The starting design was an antibody Fv set against the helices of a DUF465 domain-containing protein from Pseudomonadota. Its light chain (LC) lay mainly along an acidic stretch of the target, while its heavy chain (HC) reached toward a stretch rich in arginine. All structures and outcomes described here were computed, and none was tested experimentally.

Target: MDGEFDETALKRRLEDLQIEHRTLDEEVSALAACGVSDQLKLVRLKRRKLALKDEIYRLEDILNPDIIA

Starting design: VH: QVQLVQSGAEVKKPGSSVKVSCKASGYISSYKEYHWVRQAPGQGLEWIGYIDMVPGIAEYNQNFKDKATITADESTNTAYMELSSLRSEDTAFYFCARDDPIELYWGQGTTVTVSS VL: DIQLTQSPSSLSASVGDRVTMSCKSSQSLSYSYSKRNLLAWYQQKPGKAPKLLIYWASRLQSGVPSRFSGSGSGTDFTLTISSLQPEDIATYYCHQGDHKLTFGGGTKLEIK

Co-folded model of the target and the binder:
Amino acid sequence: MDGEFDETALKRRLEDLQIEHRTLDEEVSALAACGVSDQLKLVRLKRRKLALKDEIYRLEDILNPDIIA
Amino acid sequence: QVQLVQSGAEVKKPGSSVKVSCKASGYISSYKEYHWVRQAPGQGLEWIGYIDMVPGIAEYNQNFKDKATITADESTNTAYMELSSLRSEDTAFYFCARDDPIELYWGQGTTVTVSS
Amino acid sequence: DIQLTQSPSSLSASVGDRVTMSCKSSQSLSYSYSKRNLLAWYQQKPGKAPKLLIYWASRLQSGVPSRFSGSGSGTDFTLTISSLQPEDIATYYCHQGDHKLTFGGGTKLEIK
């Protein structure tokens, strides 16, 4: 049950997700520039990148709620 | 986080079918891939297949292509796996797992026992 | 398709021992344009779902004891338990995959 959050653990996870998002952004861009023939792989990488972004937003909201508003 | 709850244990006769459910609750990201994994008694983990809940397309391990059918109901955040033409070799623990960007979240598992 | 081969298939050790186990991949597990290795290690106890220990080959999951460590890159990876504890009795799996999951055959760890 993932009901308890340690702020240090959440910040660590946020950093990891940001790193992976940047990595996937570079991977998608490189594959697109090379004329990737496997469109299914490219779509899957883009979907994974979006999922990372959603989780990043969720953690940012937990750590700094309503700061943008 | 995401919590995955699977349907209960099943005892089936050879030749019949079984449908196992896996319901997700809690926070659910836009990345909605549900996997099914088999573990026969004393054996390792074997990937059966997955479904991308949107657009509802499933892919299978070739070894399970004629055995398993994976479906989903997006409105209830539930994935299903149906096993057909059950044989004693299908006796196993069946897990669902949801891909979250860095790790898998696992259901508690469902025992399917096939015996005459 | 990627194949993961674990060795040994079973291993027996005493409490306090340093334990190592291996996972070898048929293909490099890094992204095409970065070095990060996409290998994870899971611990599984009988009747339970697998529990994540290590991701990205060497990064320890939160809440996992520091006696666990991962190393390796490319195709060769190692899980190490620096001082075996009784609660570490389990089967250990290496894993990779983003949409098609691949697991090693597992290493069953027992206490002498």
């Amino acid at each position: 049950m993932d009901g308890e959050f340690d702020e240090t653990a959440l910040k660590r996870r946020l950093e990891d997700l940001q790193i992976e998002h940047r990595t996937l952004d570079e991977e998608v861009s490189a594959l697109a520039a090379c004329g990737v023939s496997d469109q299914l792989k490219l779509v899957r990488l883009k979907r994974r990148k979006l999922a990372l972004k959603d989780e990043i937003y969720r953690l940012e909201d937990i750590l700094n709620p309503d700061i943008i508003a | 986080q995401v919590q995955l709850v699977q349907s209960g244990a099943e005892v089936k006769k050879p030749g019949s079918s079984v449908k196992v459910s896996c319901k997700a609750s809690g926070y659910i990201s836009s990345y909605k891939e549900y996997h099914w994994v088999r573990q026969a008694p004393g054996q390792g983990l074997e990937w059966i297949g997955y479904i991308d809940m949107v657009p509802g397309i499933a892919e299978y391990n070739q070894n399970f292509k004629d055995k398993a059918t994976i479906t989903a109901d997006e409105s209830t955040n539930t994935a299903y796996m149906e096993l057909s033409s059950l044989r004693s070799e299908d006796t196993a623990f069946y897990f669902c797992a949801r891909d979250d960007p860095i790790e898998l979240y696992w259901g508690q598992g469902t025992t399917v026992t096939v015996s005459s | 398709d990627i194949q993961l081969t674990q060795s040994p298939s079973s291993l027996s050790a005493s409490v306090g021992d340093r334990v190592t186990m291996s996972c070898k991949s048929s293909q490099s597990l890094s992204y095409s344009y970065s070095k990060r290795n996409l290998l994870a290690w899971y611990q599984q106890k009988p009747g339970k779902a697998p529990k994540l220990l290590i991701y990205w080959a060497s990064r320890l999951q939160s809440g996992v004891p520091s006696r666990f460590s991962g190393s390796g890159s490319g195709t060769d990876f190692t899980l190490t338990i620096s001082s075996l504890q009784p609660e570490d009795i389990a089967t250990y799996y290496c894993h990779q995959g983003d949409h098609k999951l691949t697991f090693g055959g597992g290493t069953k760890l027992e206490i002498k």

Numbering runs sequentially along each chain, and residues without an HC or LC label belong to the target. At the outset, LC Tyr31, Arg36, Trp56 and Arg59 lined the target from Asp16 to Glu27. HC Asp52, Asp99 and Asp100 formed salt bridges with target Arg47, Arg48 and Arg13, respectively, and HC Pro101 rested on Ala51 and Leu52. Each candidate was built from, and compared with, the parent, meaning the best design up to that point.

Against the target, the LC Tyr31Leu/Trp56Phe candidate was predicted to perform worse than the parent. LC Tyr31, in CDR-L1, had hydrogen-bonded to Glu20 and lain across Thr23, Leu24 and Glu27, while LC Trp56, in CDR-L2, had covered Asp16 and Glu20. Both new side chains were smaller and unable to hydrogen-bond, but the candidate could not be placed reliably, so the cause remained uncertain.

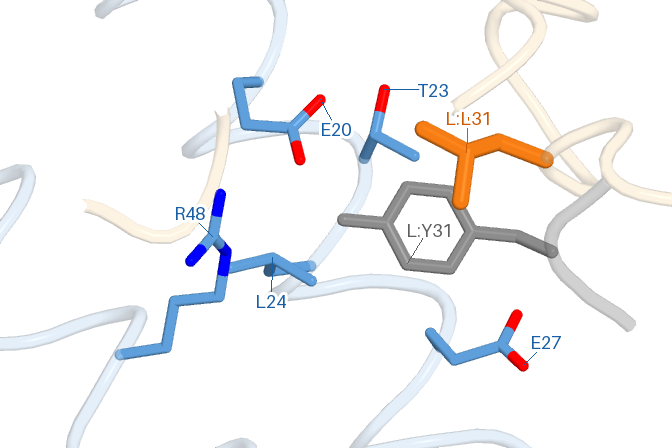
LC Tyr31Leu is overlaid on the parent's pose near target Glu20, Thr23, Leu24 and Glu27, with the old side chain gray, the new one orange and target residues blue. In every panel, a dashed line is a polar contact in that particular model; the description keeps to bonds found in a majority of the models.

The predicted effect of HC Tyr50Met/Asp100Arg was to reduce binding. HC Tyr50 had made no consistent contact, whereas HC Asp100, in CDR-H3, had paired with Arg13 while sitting near the like-charged Glu55. Reversing its charge might have suited Glu55 at the price of repelling Arg13, though no dependable pose emerged to show this.

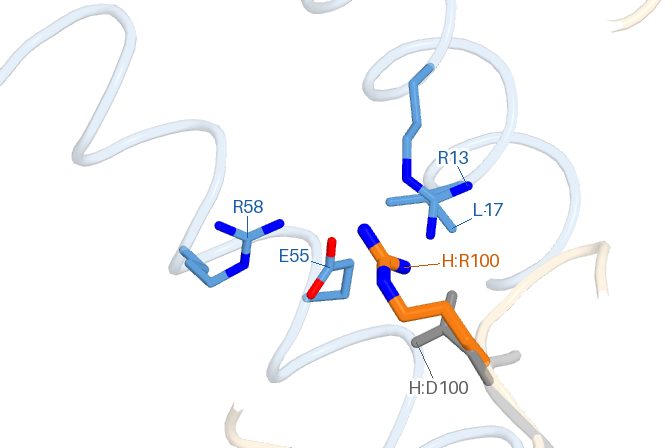
HC Asp100Arg is overlaid on the parent's pose near target Arg13, Leu17, Glu55 and Arg58.

After HC Asp99Trp, the Fv was expected to bind about as before. This CDR-H3 position gave up its salt bridge with Arg48, which the indole only grazed, and LC Tyr31 lost hold of Glu20. New packing by HC Ile102 on Glu20, and by LC Arg36 and Trp56 on Ile19, may have compensated. The starting design remained the parent.

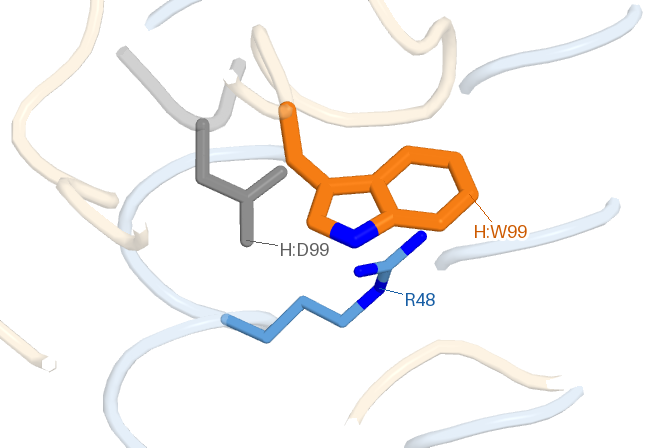
HC Asp99Trp is shown beside target Arg48.

For LC Ser34His/Trp56His, the computed outcome was negative for binding. LC Ser34 had only skirted Thr23 and Glu27, and histidine offered less surface than LC Trp56 to lay over Asp16 and Glu20. With no trustworthy pose, neither replacement could be singled out.

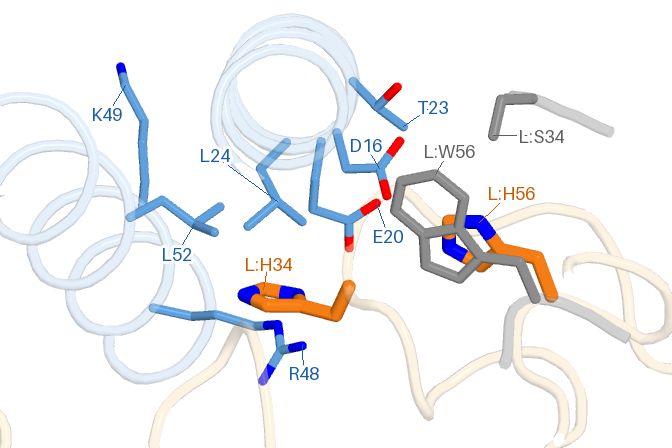
LC Ser34His/Trp56His is overlaid on the parent's pose, with target Asp16, Glu20, Thr23 and Leu24 among the residues drawn.

The HC Asp99Trp/LC Leu38Arg candidate was predicted to perform far better than the parent. LC Leu38, in CDR-L1, had hardly reached Glu20, but arginine formed salt bridges with both Glu20 and Glu27. The pose shifted, HC Trp99 packed against Arg48, and HC Glu33 took over as that arginine's salt-bridge partner. Since the tryptophan alone had been neutral, the gain pointed to the positive charge placed between the target's glutamates, perhaps helped by the tryptophan. Both replacements were carried forward.

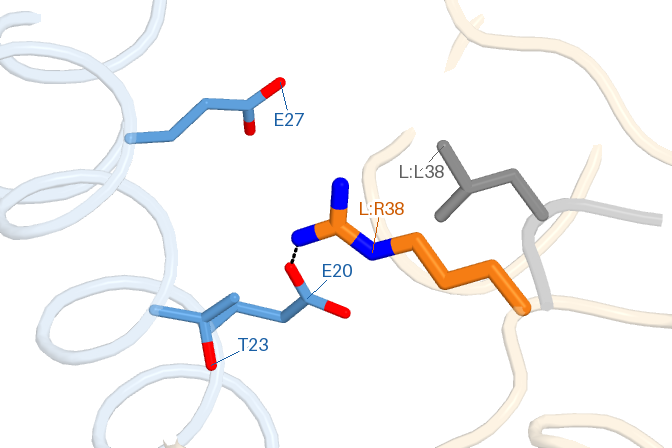
LC Leu38Arg is shown with target Glu20, Thr23 and Glu27.

LC Arg59Ile/Leu60Gln lowered predicted binding. In CDR-L2, LC Arg59 had formed a salt bridge with Asp16 despite the nearby Arg12, and the backbone of LC Leu60 had hydrogen-bonded to Arg12. Both bonds disappeared, leaving only glancing contact with Arg12. Isoleucine could not pair with a carboxylate, which plausibly explained part of the decline.

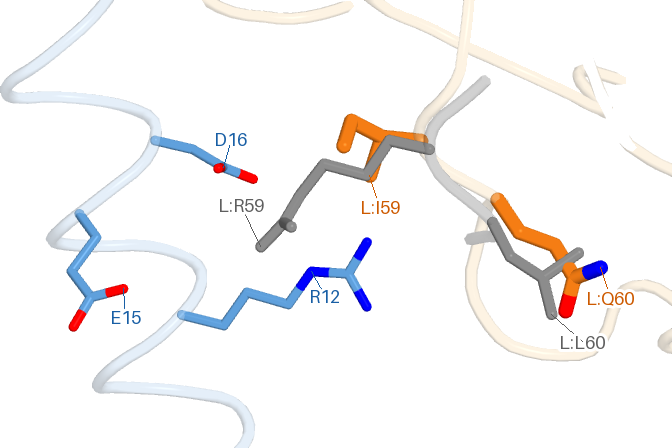
LC Arg59Ile/Leu60Gln is shown with target Arg12, Glu15 and Asp16.

With HC Tyr105Phe/LC Arg38Leu, the Fv was expected to bind more loosely. HC position 105 lost only a marginal contact with Arg13, whereas restoring leucine at LC 38 removed the salt bridges to Glu20 and Glu27. Although the replacements came together, this fitted the earlier evidence that the acidic patch favored arginine.

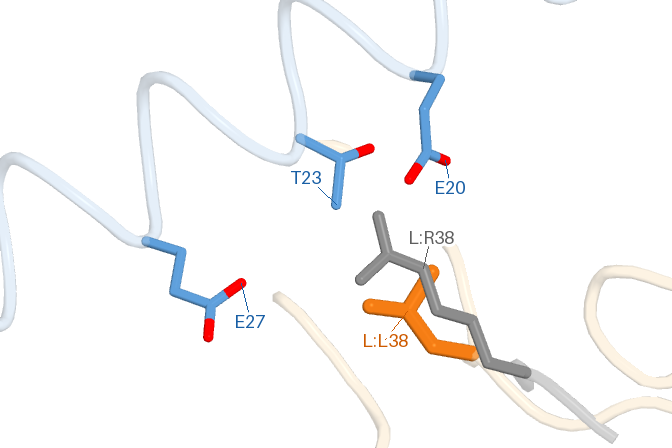
LC Arg38Leu is shown with target Glu20, Thr23 and Glu27.

The computed result for LC Asp98Ile was unfavorable. This CDR-L3 aspartate had made a salt bridge with Arg44 and a backbone hydrogen bond with Arg48, and isoleucine scarcely met either. LC Arg38 also lost Glu27, and LC His99 came off Arg44. New hydrogen bonds to Arg48 from HC Tyr31 and LC Gly97 apparently did not make up for removing an acid from these basic surroundings.

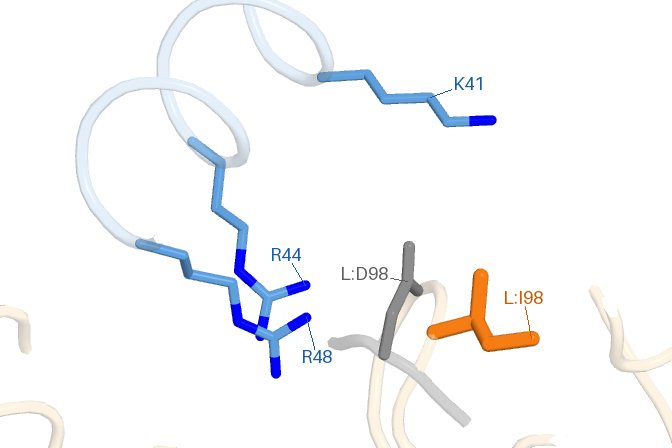
LC Asp98Ile is shown with target Lys41, Arg44 and Arg48.

In the model, HC Trp99Leu/LC Tyr31Ser performed worse than the parent. Leucine largely lost the tryptophan's packing on Arg48, and serine lost the tyrosine's on Thr23. The salt bridge from HC Glu33 to Arg48 also broke. Both side chains may have been too small for their sites, although their separate effects were unknown.

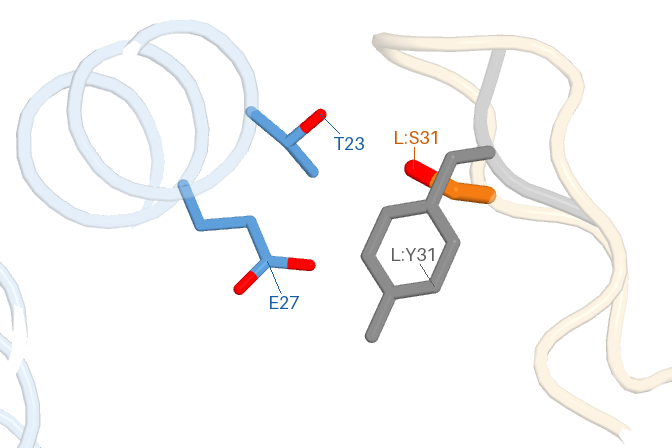
LC Tyr31Ser is shown with target Thr23 and Glu27.

HC Asp52Pro together with LC Tyr33Trp/Ser62Asp sharply reduced predicted binding. HC Asp52, in CDR-H2, had paired with Arg47. LC Tyr33 had hydrogen-bonded to Arg22 and leaned on Glu26, and LC Ser62 had lain at the fringe near Arg12. Proline removed a charge and could have distorted its loop, while tryptophan added bulk, but the pose was too uncertain to apportion the loss.

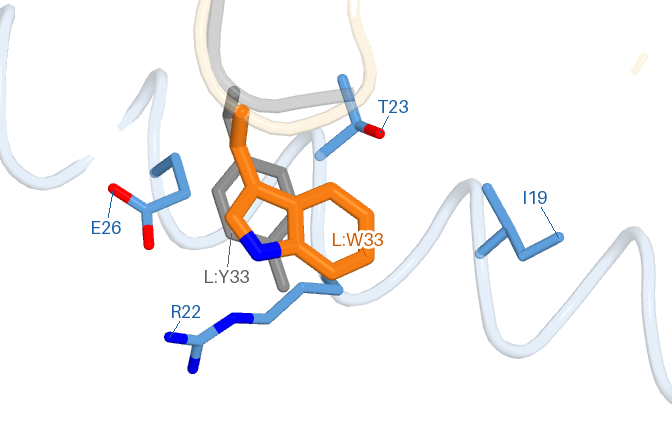
LC Tyr33Trp is shown with target Ile19, Arg22, Thr23 and Glu26.

After HC Tyr27Glu/Pro101His and LC Arg59Trp, weaker binding was expected. HC Tyr27, in CDR-H1, had packed against and hydrogen-bonded to Glu55 and Arg58, whereas glutamate only brushed Arg58. HC His101 bonded to Arg48 in place of the proline's packing on Leu17, Glu20 and Leu52, and LC Trp59 could not keep the salt bridge to Asp16. The pose also moved, parting LC Arg38 from Glu20, so several losses could have contributed.

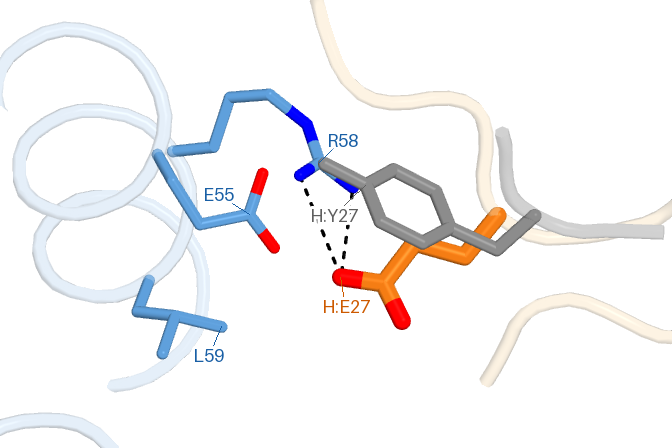
HC Tyr27Glu is shown with target Glu55, Arg58 and Leu59.

For HC Pro101Leu, the computed outcome was positive for binding. At this CDR-H3 position, leucine kept the proline's contacts with Leu17 and Leu52 and added Ala51 and Glu55. HC Ile102 took over the packing on Glu20, and the backbone of HC Asp100 gained a hydrogen bond to Arg13. A longer aliphatic side chain probably filled this largely hydrophobic patch more fully, and the candidate became the parent.

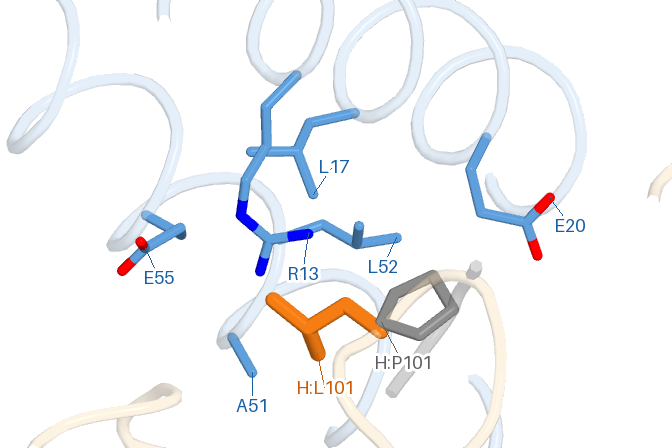
HC Pro101Leu is shown with target Arg13, Leu17, Glu20, Ala51, Leu52 and Glu55.

Against the target, LC Tyr31Ile/Tyr33Ser/His99Phe was predicted to outperform the parent. LC Ile31 preserved the packing on Thr23 and Glu27, and LC Ser33 hydrogen-bonded to Glu26 where tyrosine had rested on it. In CDR-L3, LC Phe99 gave up the histidine's hydrogen bond to Arg44 but spread across Arg44, Leu45 and Arg48, whose hydrocarbon portions could suit a nonpolar ring. Arg44 meanwhile gained a hydrogen bond from HC Tyr50 and a salt bridge from HC Glu59. The benefit could not be assigned to any one replacement, and all three were carried forward.

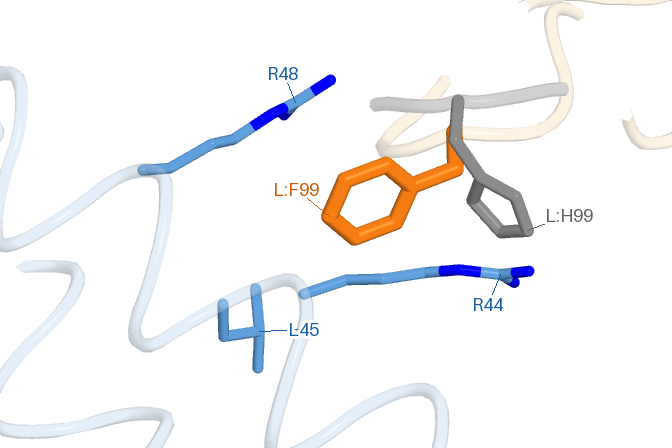
LC His99Phe is shown with target Arg44, Leu45 and Arg48.

LC Arg36Val did essentially nothing to predicted binding. By then this CDR-L1 arginine was packing on Ile19 without its original salt bridge to Glu20, so its charge may have mattered little. Valine made only faint contact with Ile19 and Thr23, but LC Ser34 gained a hydrogen bond to Thr23. The parent was retained.

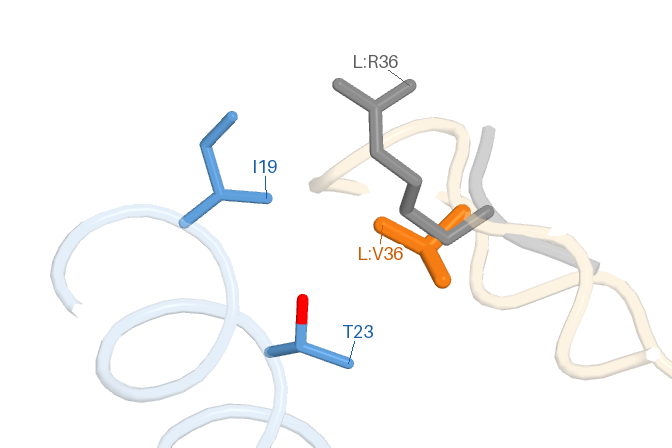
LC Arg36Val is shown with target Ile19 and Thr23.

After LC Ser62Gly, the Fv was expected to bind as it had before. Serine and glycine alike hardly reached Arg12, suggesting that the hydroxyl contributed little at this edge of CDR-L2. The replacement was not adopted.

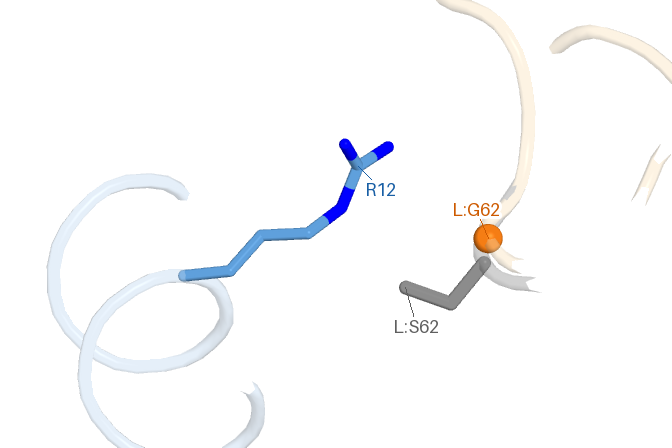
LC Ser62Gly is shown beside target Arg12.

Set against the parent, LC Arg59Glu was computed to be negative for binding. The arginine had been forming salt bridges with Glu15 and Asp16. Glutamate removed the like-charge pairing with Arg12 but scarcely engaged that residue, and both bridges were lost. This single replacement suggested that attraction to the target's acids outweighed repulsion from its arginine, in keeping with the candidates that had carried isoleucine or tryptophan here.

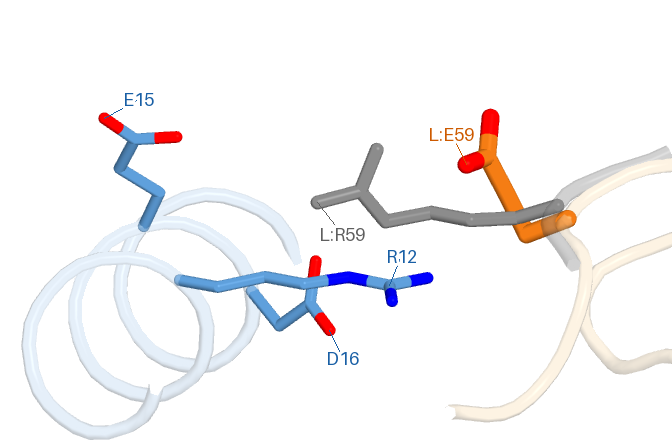
LC Arg59Glu is shown with target Arg12, Glu15 and Asp16.

The best design overall carried HC Asp99Trp/Pro101Leu and LC Tyr31Ile/Tyr33Ser/Leu38Arg/His99Phe. It was predicted to bind far better than the starting design, with moderate confidence in the modelled interface.

Final design: VH: QVQLVQSGAEVKKPGSSVKVSCKASGYISSYKEYHWVRQAPGQGLEWIGYIDMVPGIAEYNQNFKDKATITADESTNTAYMELSSLRSEDTAFYFCARWDLIELYWGQGTTVTVSS VL: DIQLTQSPSSLSASVGDRVTMSCKSSQSLSISSSKRNRLAWYQQKPGKAPKLLIYWASRLQSGVPSRFSGSGSGTDFTLTISSLQPEDIATYYCHQGDFKLTFGGGTKLEIK

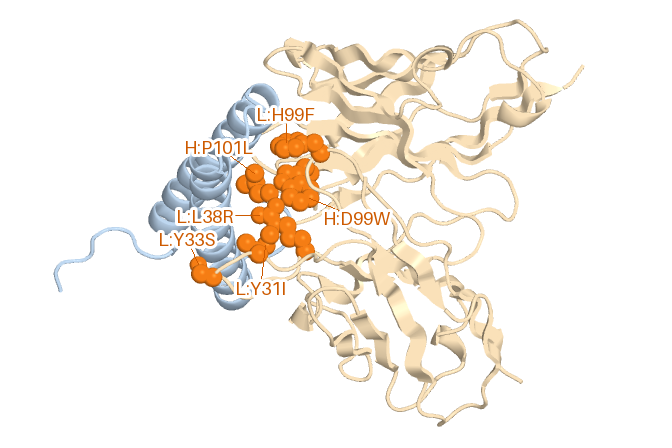
The final complex is shown with the target pale blue, the binder pale orange and the side chains that differ from the start as orange spheres.

The predictions favored a binder that matched the target's charged patches and filled the nonpolar surface between them. The clearest preferences were arginine at LC 38 for Glu20 and Glu27, arginine at LC 59 for Glu15 and Asp16, aspartate at LC 98 near Lys41 and Arg44, and leucine at HC 101 against Leu17, Ala51 and Leu52. Evidence from combined replacements also supported aromatic rings at HC 99 and LC 99 along Arg48, with HC Glu33 and Glu59 supplying countercharges to Arg48 and Arg44. LC Ile31 and Ser33 suited the stretch from Thr23 to Glu27. HC Tyr27, Asp52 and Asp100 and LC Trp56 appeared worth keeping, though each was changed only alongside other residues, while LC 36 and 62 tolerated smaller side chains. The changes to avoid, on these predictions, were removing or reversing the charges at LC 38, 59 and 98 and, less certainly, shrinking the tryptophans that lay against the target's helices.